# An antibody Fv against a phage tail assembly protein

An arginine closes the chain of this phage tail assembly protein from Candidatus Hydrogenedentes, at the edge of an otherwise helical site.

Target sequence: MEQENHAAAAARADSGDRKTFTLDRPYRLATGVMLEQVTVRRAKVRDMKIAQARGNGTAEMELAMISICSDPPITPEDLDEMDFKDYLAIQGFFR

Starting Fv: VH: EVQLVESGGGLVQPGGSLRLSCAASGYTFSDYFIHWVRQAPGKGLEWIGGIFPGLGMIIFSPKFKGRFTISADTSKNTAYLQMNSLRAEDTAVYYCARRQFFVAFDYWGQGTLVTVSS VL: DIQMTQSPSSLSASVGDRVTITCRASSSVRLFYLHWYQQKPGKAPKLLIYSALVLQSGVPSRFSGSRSGTDFTLTISSLQPEDFATYYCQQRDSGWTFGQGTKVEIK

Backbone model:
């Protein structure tokens, strides 16, 4: 049920300001939900300032940027468990 | 072609001040960090701090707080390192280096030598 | 801040040798925030590998990176004369710290 909801929510990959990534290595989040797709949106200045509060220019800021901009929300701790190449692809959207 | 060119190095007496410049070209200046990294003669690399000009975001090593400041002028595509109250141990080659969020220093300048000596 | 201890401090090797350089972190470092640089005498550092495993554009495939626990490794599979340099690891997971460097010399 939760896995299907995440996949359905992530299926929308429709504009230059959003992109849906289908993971090569789906995995289970700490909540028990299976993550198969992630939709990310472009960060706005407000998002970057929110992320900056987690640590100015640090790794924590960068993880927070992805967390804030992801649908479904993915915690920094759950990002640590993502397949390396899937993560590289997602972070590339923000570069 | 991405280029970073440091300038402003030279000989300065202890207690003196010096401003280094890092002129950037070949990319959108406001989209990348510029960091300062130094290397004392025969020694390793030491991070000083950086700036993300697009947000005016500045980060510093606690070691250099109060003596060094970093700024940028987006109209000139130039970052600056202002060094005050210089000591002999600040003698080093000073590099600027570029990076994006998430990644490493992909381009470096040639470095500029600062010598602090009586 | 996480400190990086490189080993060895220097090594001598012949052209064609497999060379391994290790950086040990004082605590856990995420793969994404460990990088390797090459520096030749009188030159600026050059990025070789970022995010522990990703080869920078234009870097020969004889260079590779890996991680085991808190140990990060740079490997040169077949040493070439142009690989004579000092190598630095750098982490930015907590603070911004470089290893002390490993000088690779040709026998």
């Amino acid at each position: 049920m939760e896995q299907e909801n995440h996949a359905a929510a992530a299926a929308r990959a429709d504009s230059g300001d959003r992109k849906t990534f289908t993971l090569d290595r789906p995995y289970r989040l700490a909540t028990g939900v299976m993550l198969e797709q992630v939709t990310v949106r472009r960060a706005k200045v407000r998002d970057m300032k929110i992320a900056q509060a987690r640590g100015n220019g640090t790794a924590e800021m960068e993880l927070a940027m992805i967390s804030i901009c992801s649908d479904p929300p993915i915690t920094p701790e759950d990002l640590d468990e993502m397949d390396f190449k899937d993560y590289l692809a997602i972070q590339g959207f923000f570069r | 072609e991405v280029q970073l060119v440091e300038s402003g190095g030279g000989l300065v007496q202890p207690g003196g001040s010096l401003r280094l410049s890092c002129a950037a070209s070949g990319y959108t200046f406001s989209d990348y960090f510029i960091h300062w990294v130094r290397q004392a003669p025969g020694k390793g690399l030491e991070w000083i701090g950086g700036i993300f000009p697009g947000l005016g975001m500045i980060i510093f090593s606690p070691k250099f707080k109060g003596r060094f400041t970093i700024s940028a002028d987006t109209s000139k595509n130039t970052a600056y390192l202002q060094m005050n109250s210089l000591r002999a141990e600040d003698t080093a080659v000073y590099y600027c280096a570029r990076r994006q969020f998430f990644v490493a220093f992909d381009y470096w300048g040639q470095g500029t030598l600062v010598t602090v000596s009586s | 801040d996480i400190q990086m201890t490189q080993s060895p401090s220097s090594l001598s090797a012949s052209v064609g040798d497999r060379v391994t350089i290790t950086c040990r972190a004082s605590s856990s470092v995420r793969l994404f925030y460990l990088h390797w640089y090459q520096q030749k005498p009188g030159k600026a550092p050059k990025l070789l590998i970022y995010s522990a495993l990703v080869l920078q554009s234009g870097v020969p495939s004889r260079f590779s990176g890996s991680r085991s626990g808190t140990d990060f490794t740079l490997t040169i599979s077949s040493l070439q004369p142009e690989d004579f340099a000092t190598y630095y690891c750098q982490q930015r997971d907590s603070g911004w710290t470089f290893g002390q460097g490993t000088k690779v010399e040709i026998k």

All structures were computed, and every verdict on binding is a prediction from a modeled interface rather than a measurement. HC and LC mark the antibody's heavy and light chains, each numbered sequentially; residues without a prefix are the target's.

## The LC loops at F84

The first candidate, LC L31P, replaced a CDR-L1 leucine that rested on F84. Predicted binding was unchanged. Proline kept the contact, suggesting that a compact nonpolar side chain sufficed, but the starting design remained the running best.

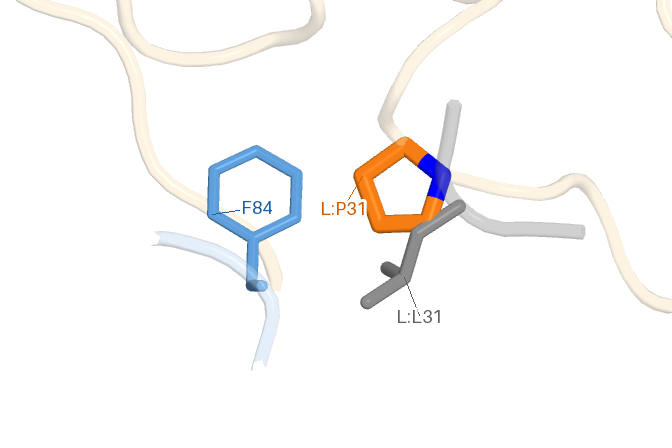
LC L31P beside F84, with the old side chain gray, the new one orange and target residues blue. Dashes in these pictures mark polar contacts in a single prediction; the text follows the consensus of the predictions, so the two can differ.

LC L53T changed a CDR-L2 leucine that also lay against F84. It came out behind in the prediction. The shorter, more polar threonine only grazed the ring and probably covered it less well.

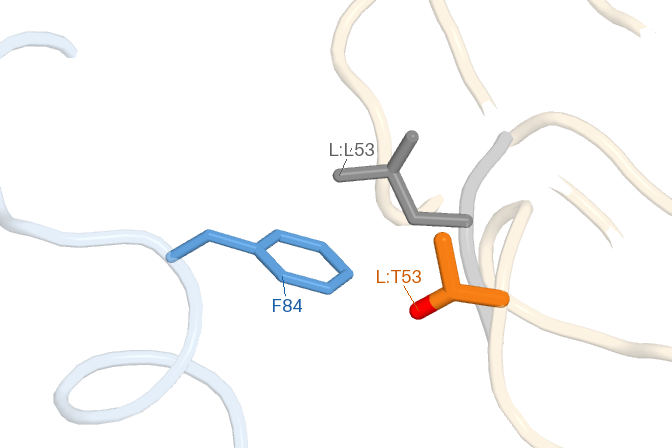
LC L53T beside F84.

## CDR-H3 and the loops around it

HC F102 contacted E62, I66, Q91, F94 and R95, and its backbone hydrogen-bonded to E62. HC F102M was predicted to destabilize the complex severely. No reliable pose emerged; perhaps a flexible methionine could not fill the space as a flat ring did.

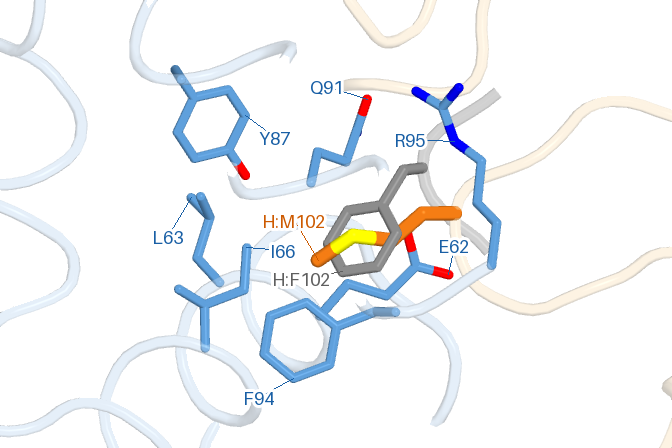
HC F102M with E62, I66, Q91, F94 and R95.

HC F102Y altered the same ring, together with HC M57Q at a CDR-H2 methionine touching Q52, N56 and M61. Predicted binding fell sharply, again without a trustworthy pose. Both replacements added polarity to packing positions, and either could have been responsible.

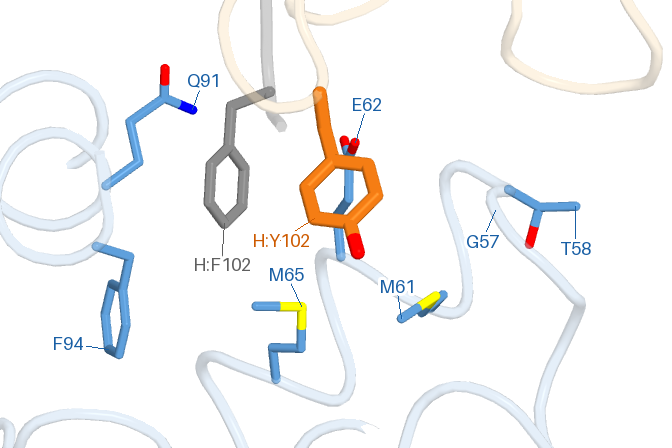
HC F102Y, laid onto the earlier design's pose, with M61, E62, M65, Q91 and F94.

HC Q100Y replaced a glutamine leaning on R95. The prediction put it behind. Tyrosine retained that contact and added a hydrogen bond to the F94 backbone, so the contacts did not explain the loss.

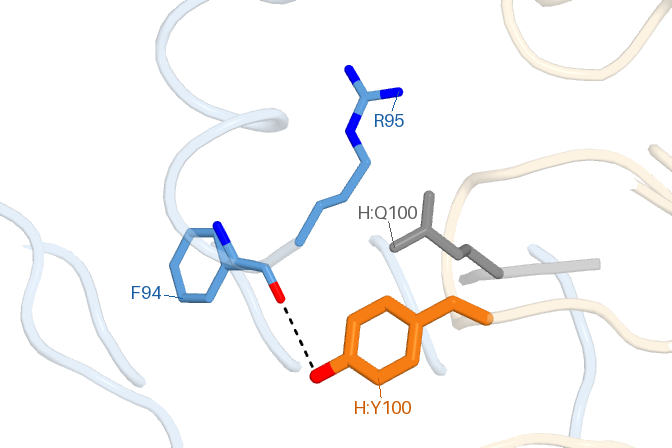
HC Q100Y with F94 and R95.

In CDR-L2, LC S51G removed a serine side chain adjoining F84. Predicted binding held level, and the running best stayed. Glycine scarcely reached F84, while LC F32 picked up L88 and Q91; the serine seemed dispensable.

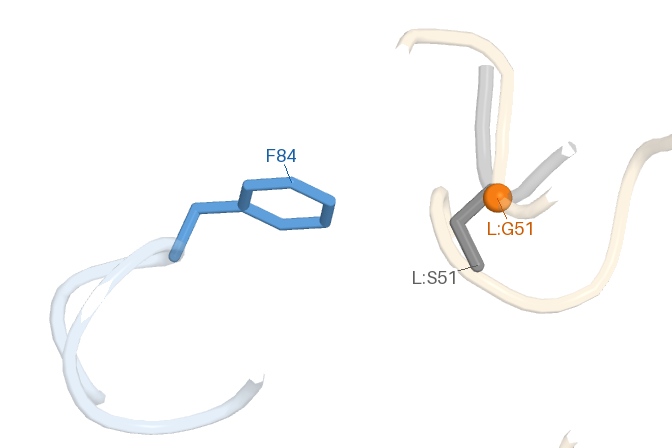
LC S51G beside F84.

## The surface around T58 and E62

HC R99F exchanged a CDR-H3 arginine, salt-bridged to E62, for phenylalanine. It was predicted to stabilize the complex and became the running best. The ring only brushed T58 and E62, but HC F33 now met T58 and LC R92 hydrogen-bonded to it. Since LC R92 already paired with E62, a second arginine may have been worth less than a ring that organized its neighbors.

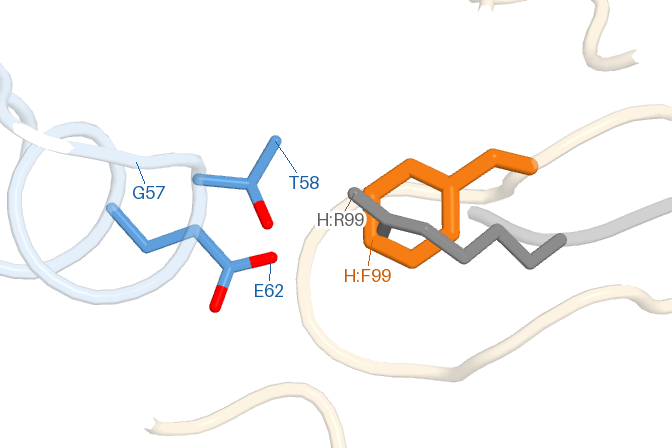
HC R99F with G57, T58 and E62.

HC F33H tested the CDR-H1 ring now resting on T58. Predicted binding was reduced. Histidine made only glancing contact with T58 and M61, probably offering too little nonpolar surface.

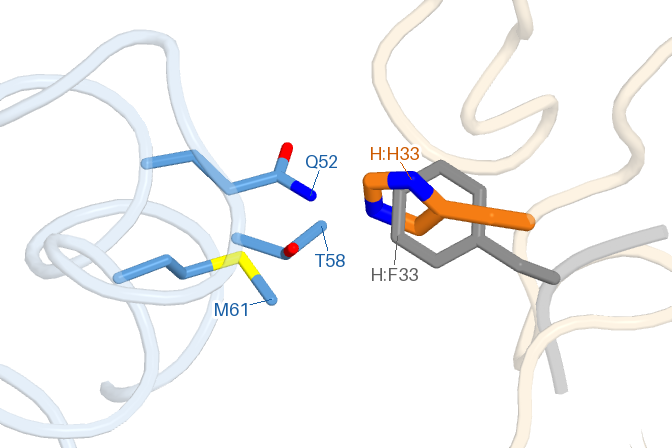
HC F33H with Q52, T58 and M61.

HC F101Q replaced the CDR-H3 phenylalanine lying across M48, M61 and E62. This candidate finished far behind in the prediction. Glutamine barely engaged those residues, and HC F102 lost R95. Methionines pack well against aromatic faces, for which an amide was likely a poor substitute.

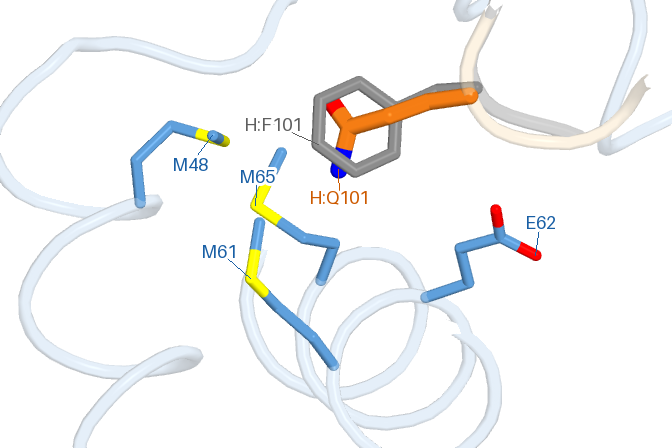
HC F101Q with M48, M61, E62 and M65.

## The LC at R95

In the running best, the framework residue LC Y50 hydrogen-bonded to R95, and LC S51 touched F84. Together, LC Y50D and LC S51I were predicted to destabilize the complex. Aspartate formed a salt bridge with R95, but isoleucine found little to hold, and LC L53 lost F84. The new charge pair apparently did not offset the lost packing, though the replacements could not be separated.

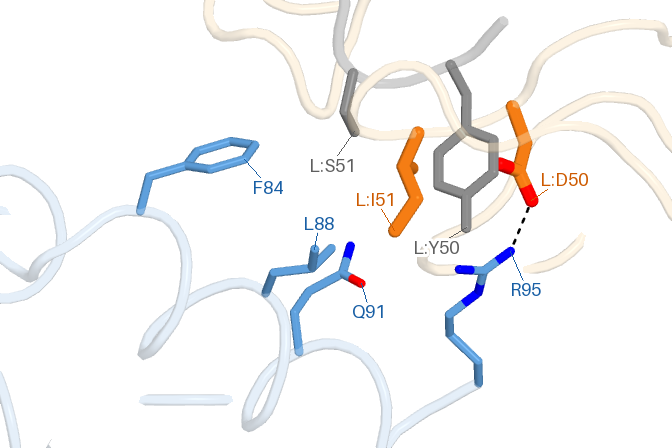
LC Y50D and LC S51I with F84, L88, Q91 and R95.

LC Y50L changed only the tyrosine bonded to R95. It too trailed in the prediction. Leucine hardly reached the arginine, suggesting that tyrosine's length and hydroxyl both served here.

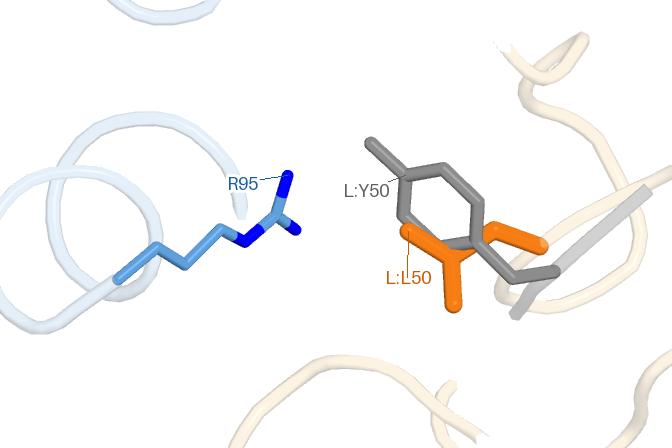
LC Y50L beside R95.

## The center of the interface

HC F99L replaced the ring that skimmed T58 and E62. Predicted binding dropped steeply. Leucine actually made fuller contact with T58, while LC F32 lost Q91. Direct contact was thus a poor guide, and the ring's shape may have mattered more.

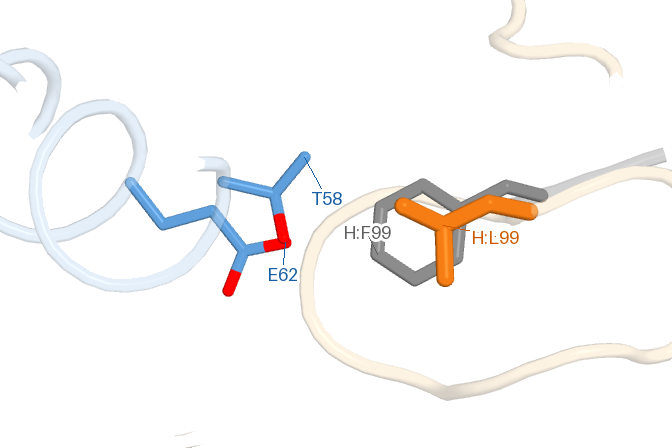
HC F99L with T58 and E62.

HC F102V shrank the ring between E62, I66 and F94, while LC S51N changed the serine by F84. The pair came out far behind in the prediction. Valine kept much of the ring's neighborhood but missed I66; asparagine touched L88 and hydrogen-bonded to Q91. HC F101 also lost M48, hinting at a shifted fit that neither replacement could be blamed for alone.

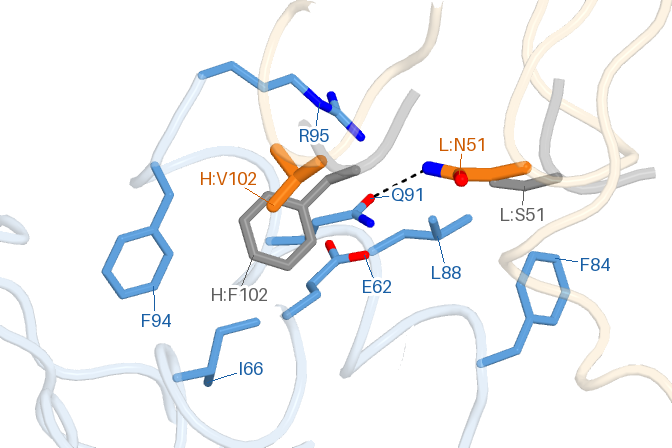
HC F102V and LC S51N with E62, I66, F84, L88, Q91, F94 and R95.

HC F99M offered another alternative to the ring near T58 and E62. It was predicted to destabilize the complex greatly. Like leucine, methionine settled on T58 while LC F32 lost Q91, so hydrophobicity alone seemed insufficient.

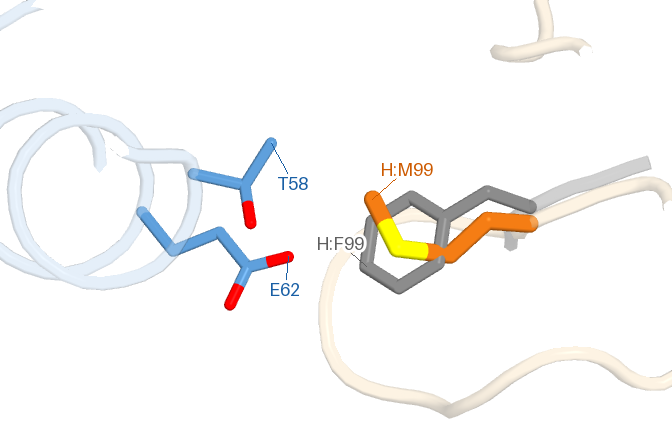
HC F99M with T58 and E62.

HC F33E replaced the ring on T58, and LC R92G removed the CDR-L3 arginine bonded to T58 and E62. Predicted binding was much reduced, and no dependable pose was found. Adding an acid while deleting the partner of E62 plausibly left charges unsatisfied, although the pair also removed packing.

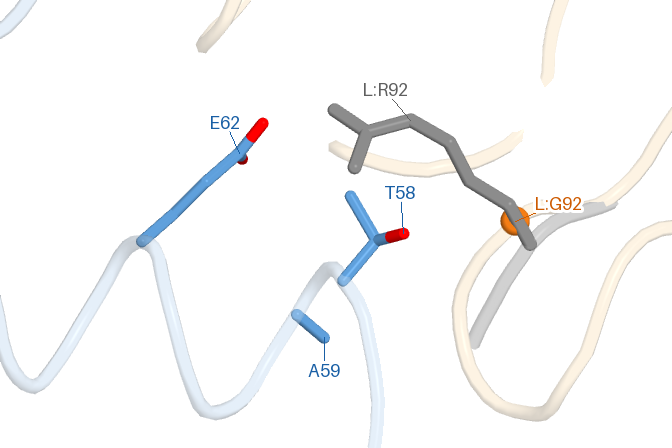
LC R92G with T58, A59 and E62.

HC F99K put a positive charge in place of the ring by T58 and E62, alongside LC F32Y at a CDR-L1 ring spanning F84, Y87, L88 and Q91. The prediction placed this candidate far behind. Lysine restored a salt bridge to E62, and tyrosine kept only F84 and Y87. The result fitted a preference for a ring at HC 99 without isolating it.

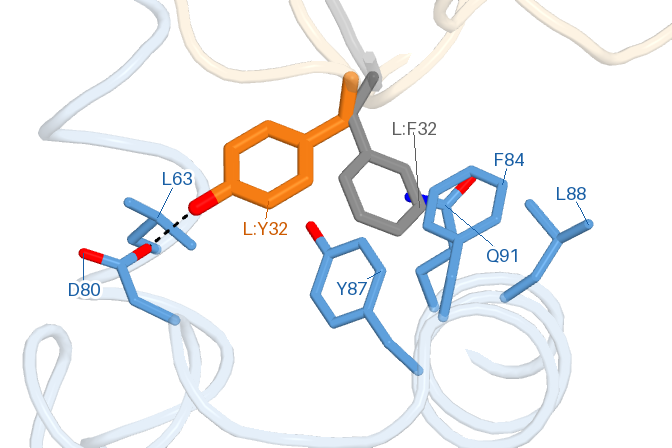
LC F32Y with F84, Y87, L88 and Q91.

## The flanks at K49, R95 and Y87

HC L55I changed a CDR-H2 leucine on M48 and K49, while HC Q100K changed a glutamine now only grazing R95. Predicted binding improved, and both replacements entered the running best. Isoleucine kept K49, and lysine lay against R95 despite their like charges, perhaps through its aliphatic stem. Which replacement helped remained unresolved.

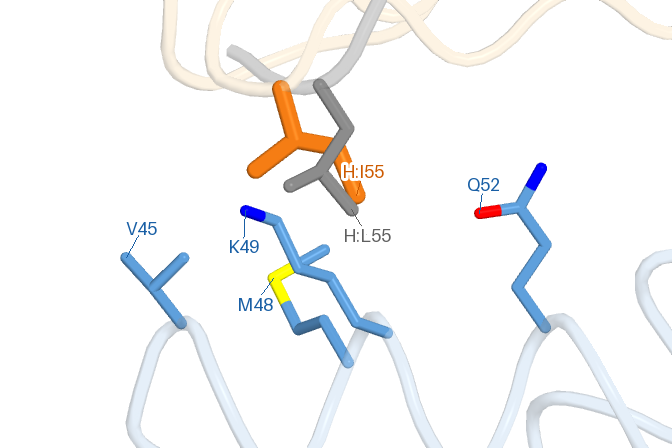
HC L55I with V45, M48, K49 and Q52.

LC F32Q replaced the ring across F84, Y87, L88 and Q91. It came out ahead in the prediction and was carried forward. Glutamine kept F84 and Y87, while HC F102 gained M65 and a backbone hydrogen bond to Q91, and LC Y50 packed against R95. The slimmer side chain may have let its neighbors settle closer.

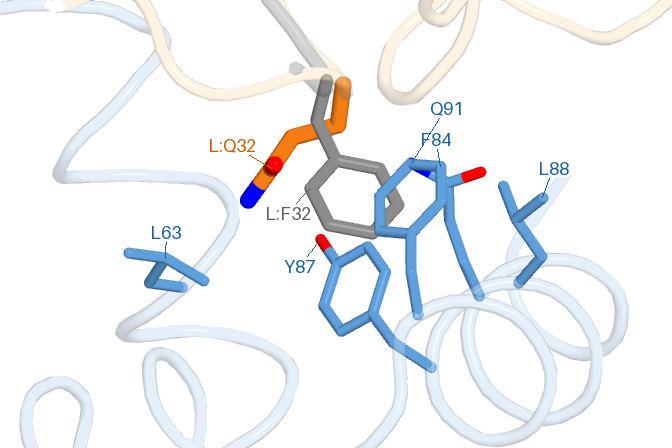
LC F32Q with F84, Y87, L88 and Q91.

## What the target wants

The best design carried HC L55I, HC R99F, HC Q100K and LC F32Q. Its interface was confidently modeled, and its predicted binding was far better than at the start.

Final Fv: VH: EVQLVESGGGLVQPGGSLRLSCAASGYTFSDYFIHWVRQAPGKGLEWIGGIFPGIGMIIFSPKFKGRFTISADTSKNTAYLQMNSLRAEDTAVYYCARFKFFVAFDYWGQGTLVTVSS VL: DIQMTQSPSSLSASVGDRVTITCRASSSVRLQYLHWYQQKPGKAPKLLIYSALVLQSGVPSRFSGSRSGTDFTLTISSLQPEDFATYYCQQRDSGWTFGQGTKVEIK

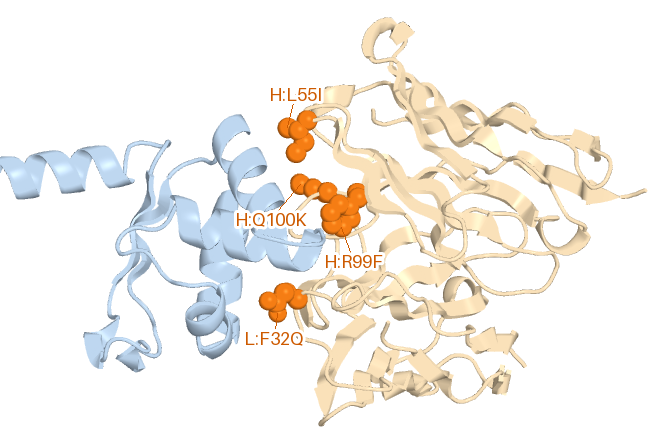
The final complex, with the target pale blue, the binder pale orange and side chains that differ from the start as orange spheres.

The predictions favored an aromatic center: phenylalanine at HC 101 over M48 and M61, at HC 102 among M65, I66 and F94, and at HC 33 and HC 99 by T58. Around it, they favored tyrosine at LC 50 for R95, leucine at LC 53 for F84 and glutamine at LC 32 beside Y87. LC R92 remained the partner of E62, though it was never changed alone, and HC I55 and HC K100 were supported only as a pair. LC 31 tolerated proline, and LC 51 glycine.

The predictions argued against making the central rings aliphatic or polar, shortening the side chains at LC 50 and LC 53, and placing tyrosine at HC 100. An added salt bridge or hydrogen bond was no guarantee of better predicted binding; the fit of neighboring side chains appeared to count for more.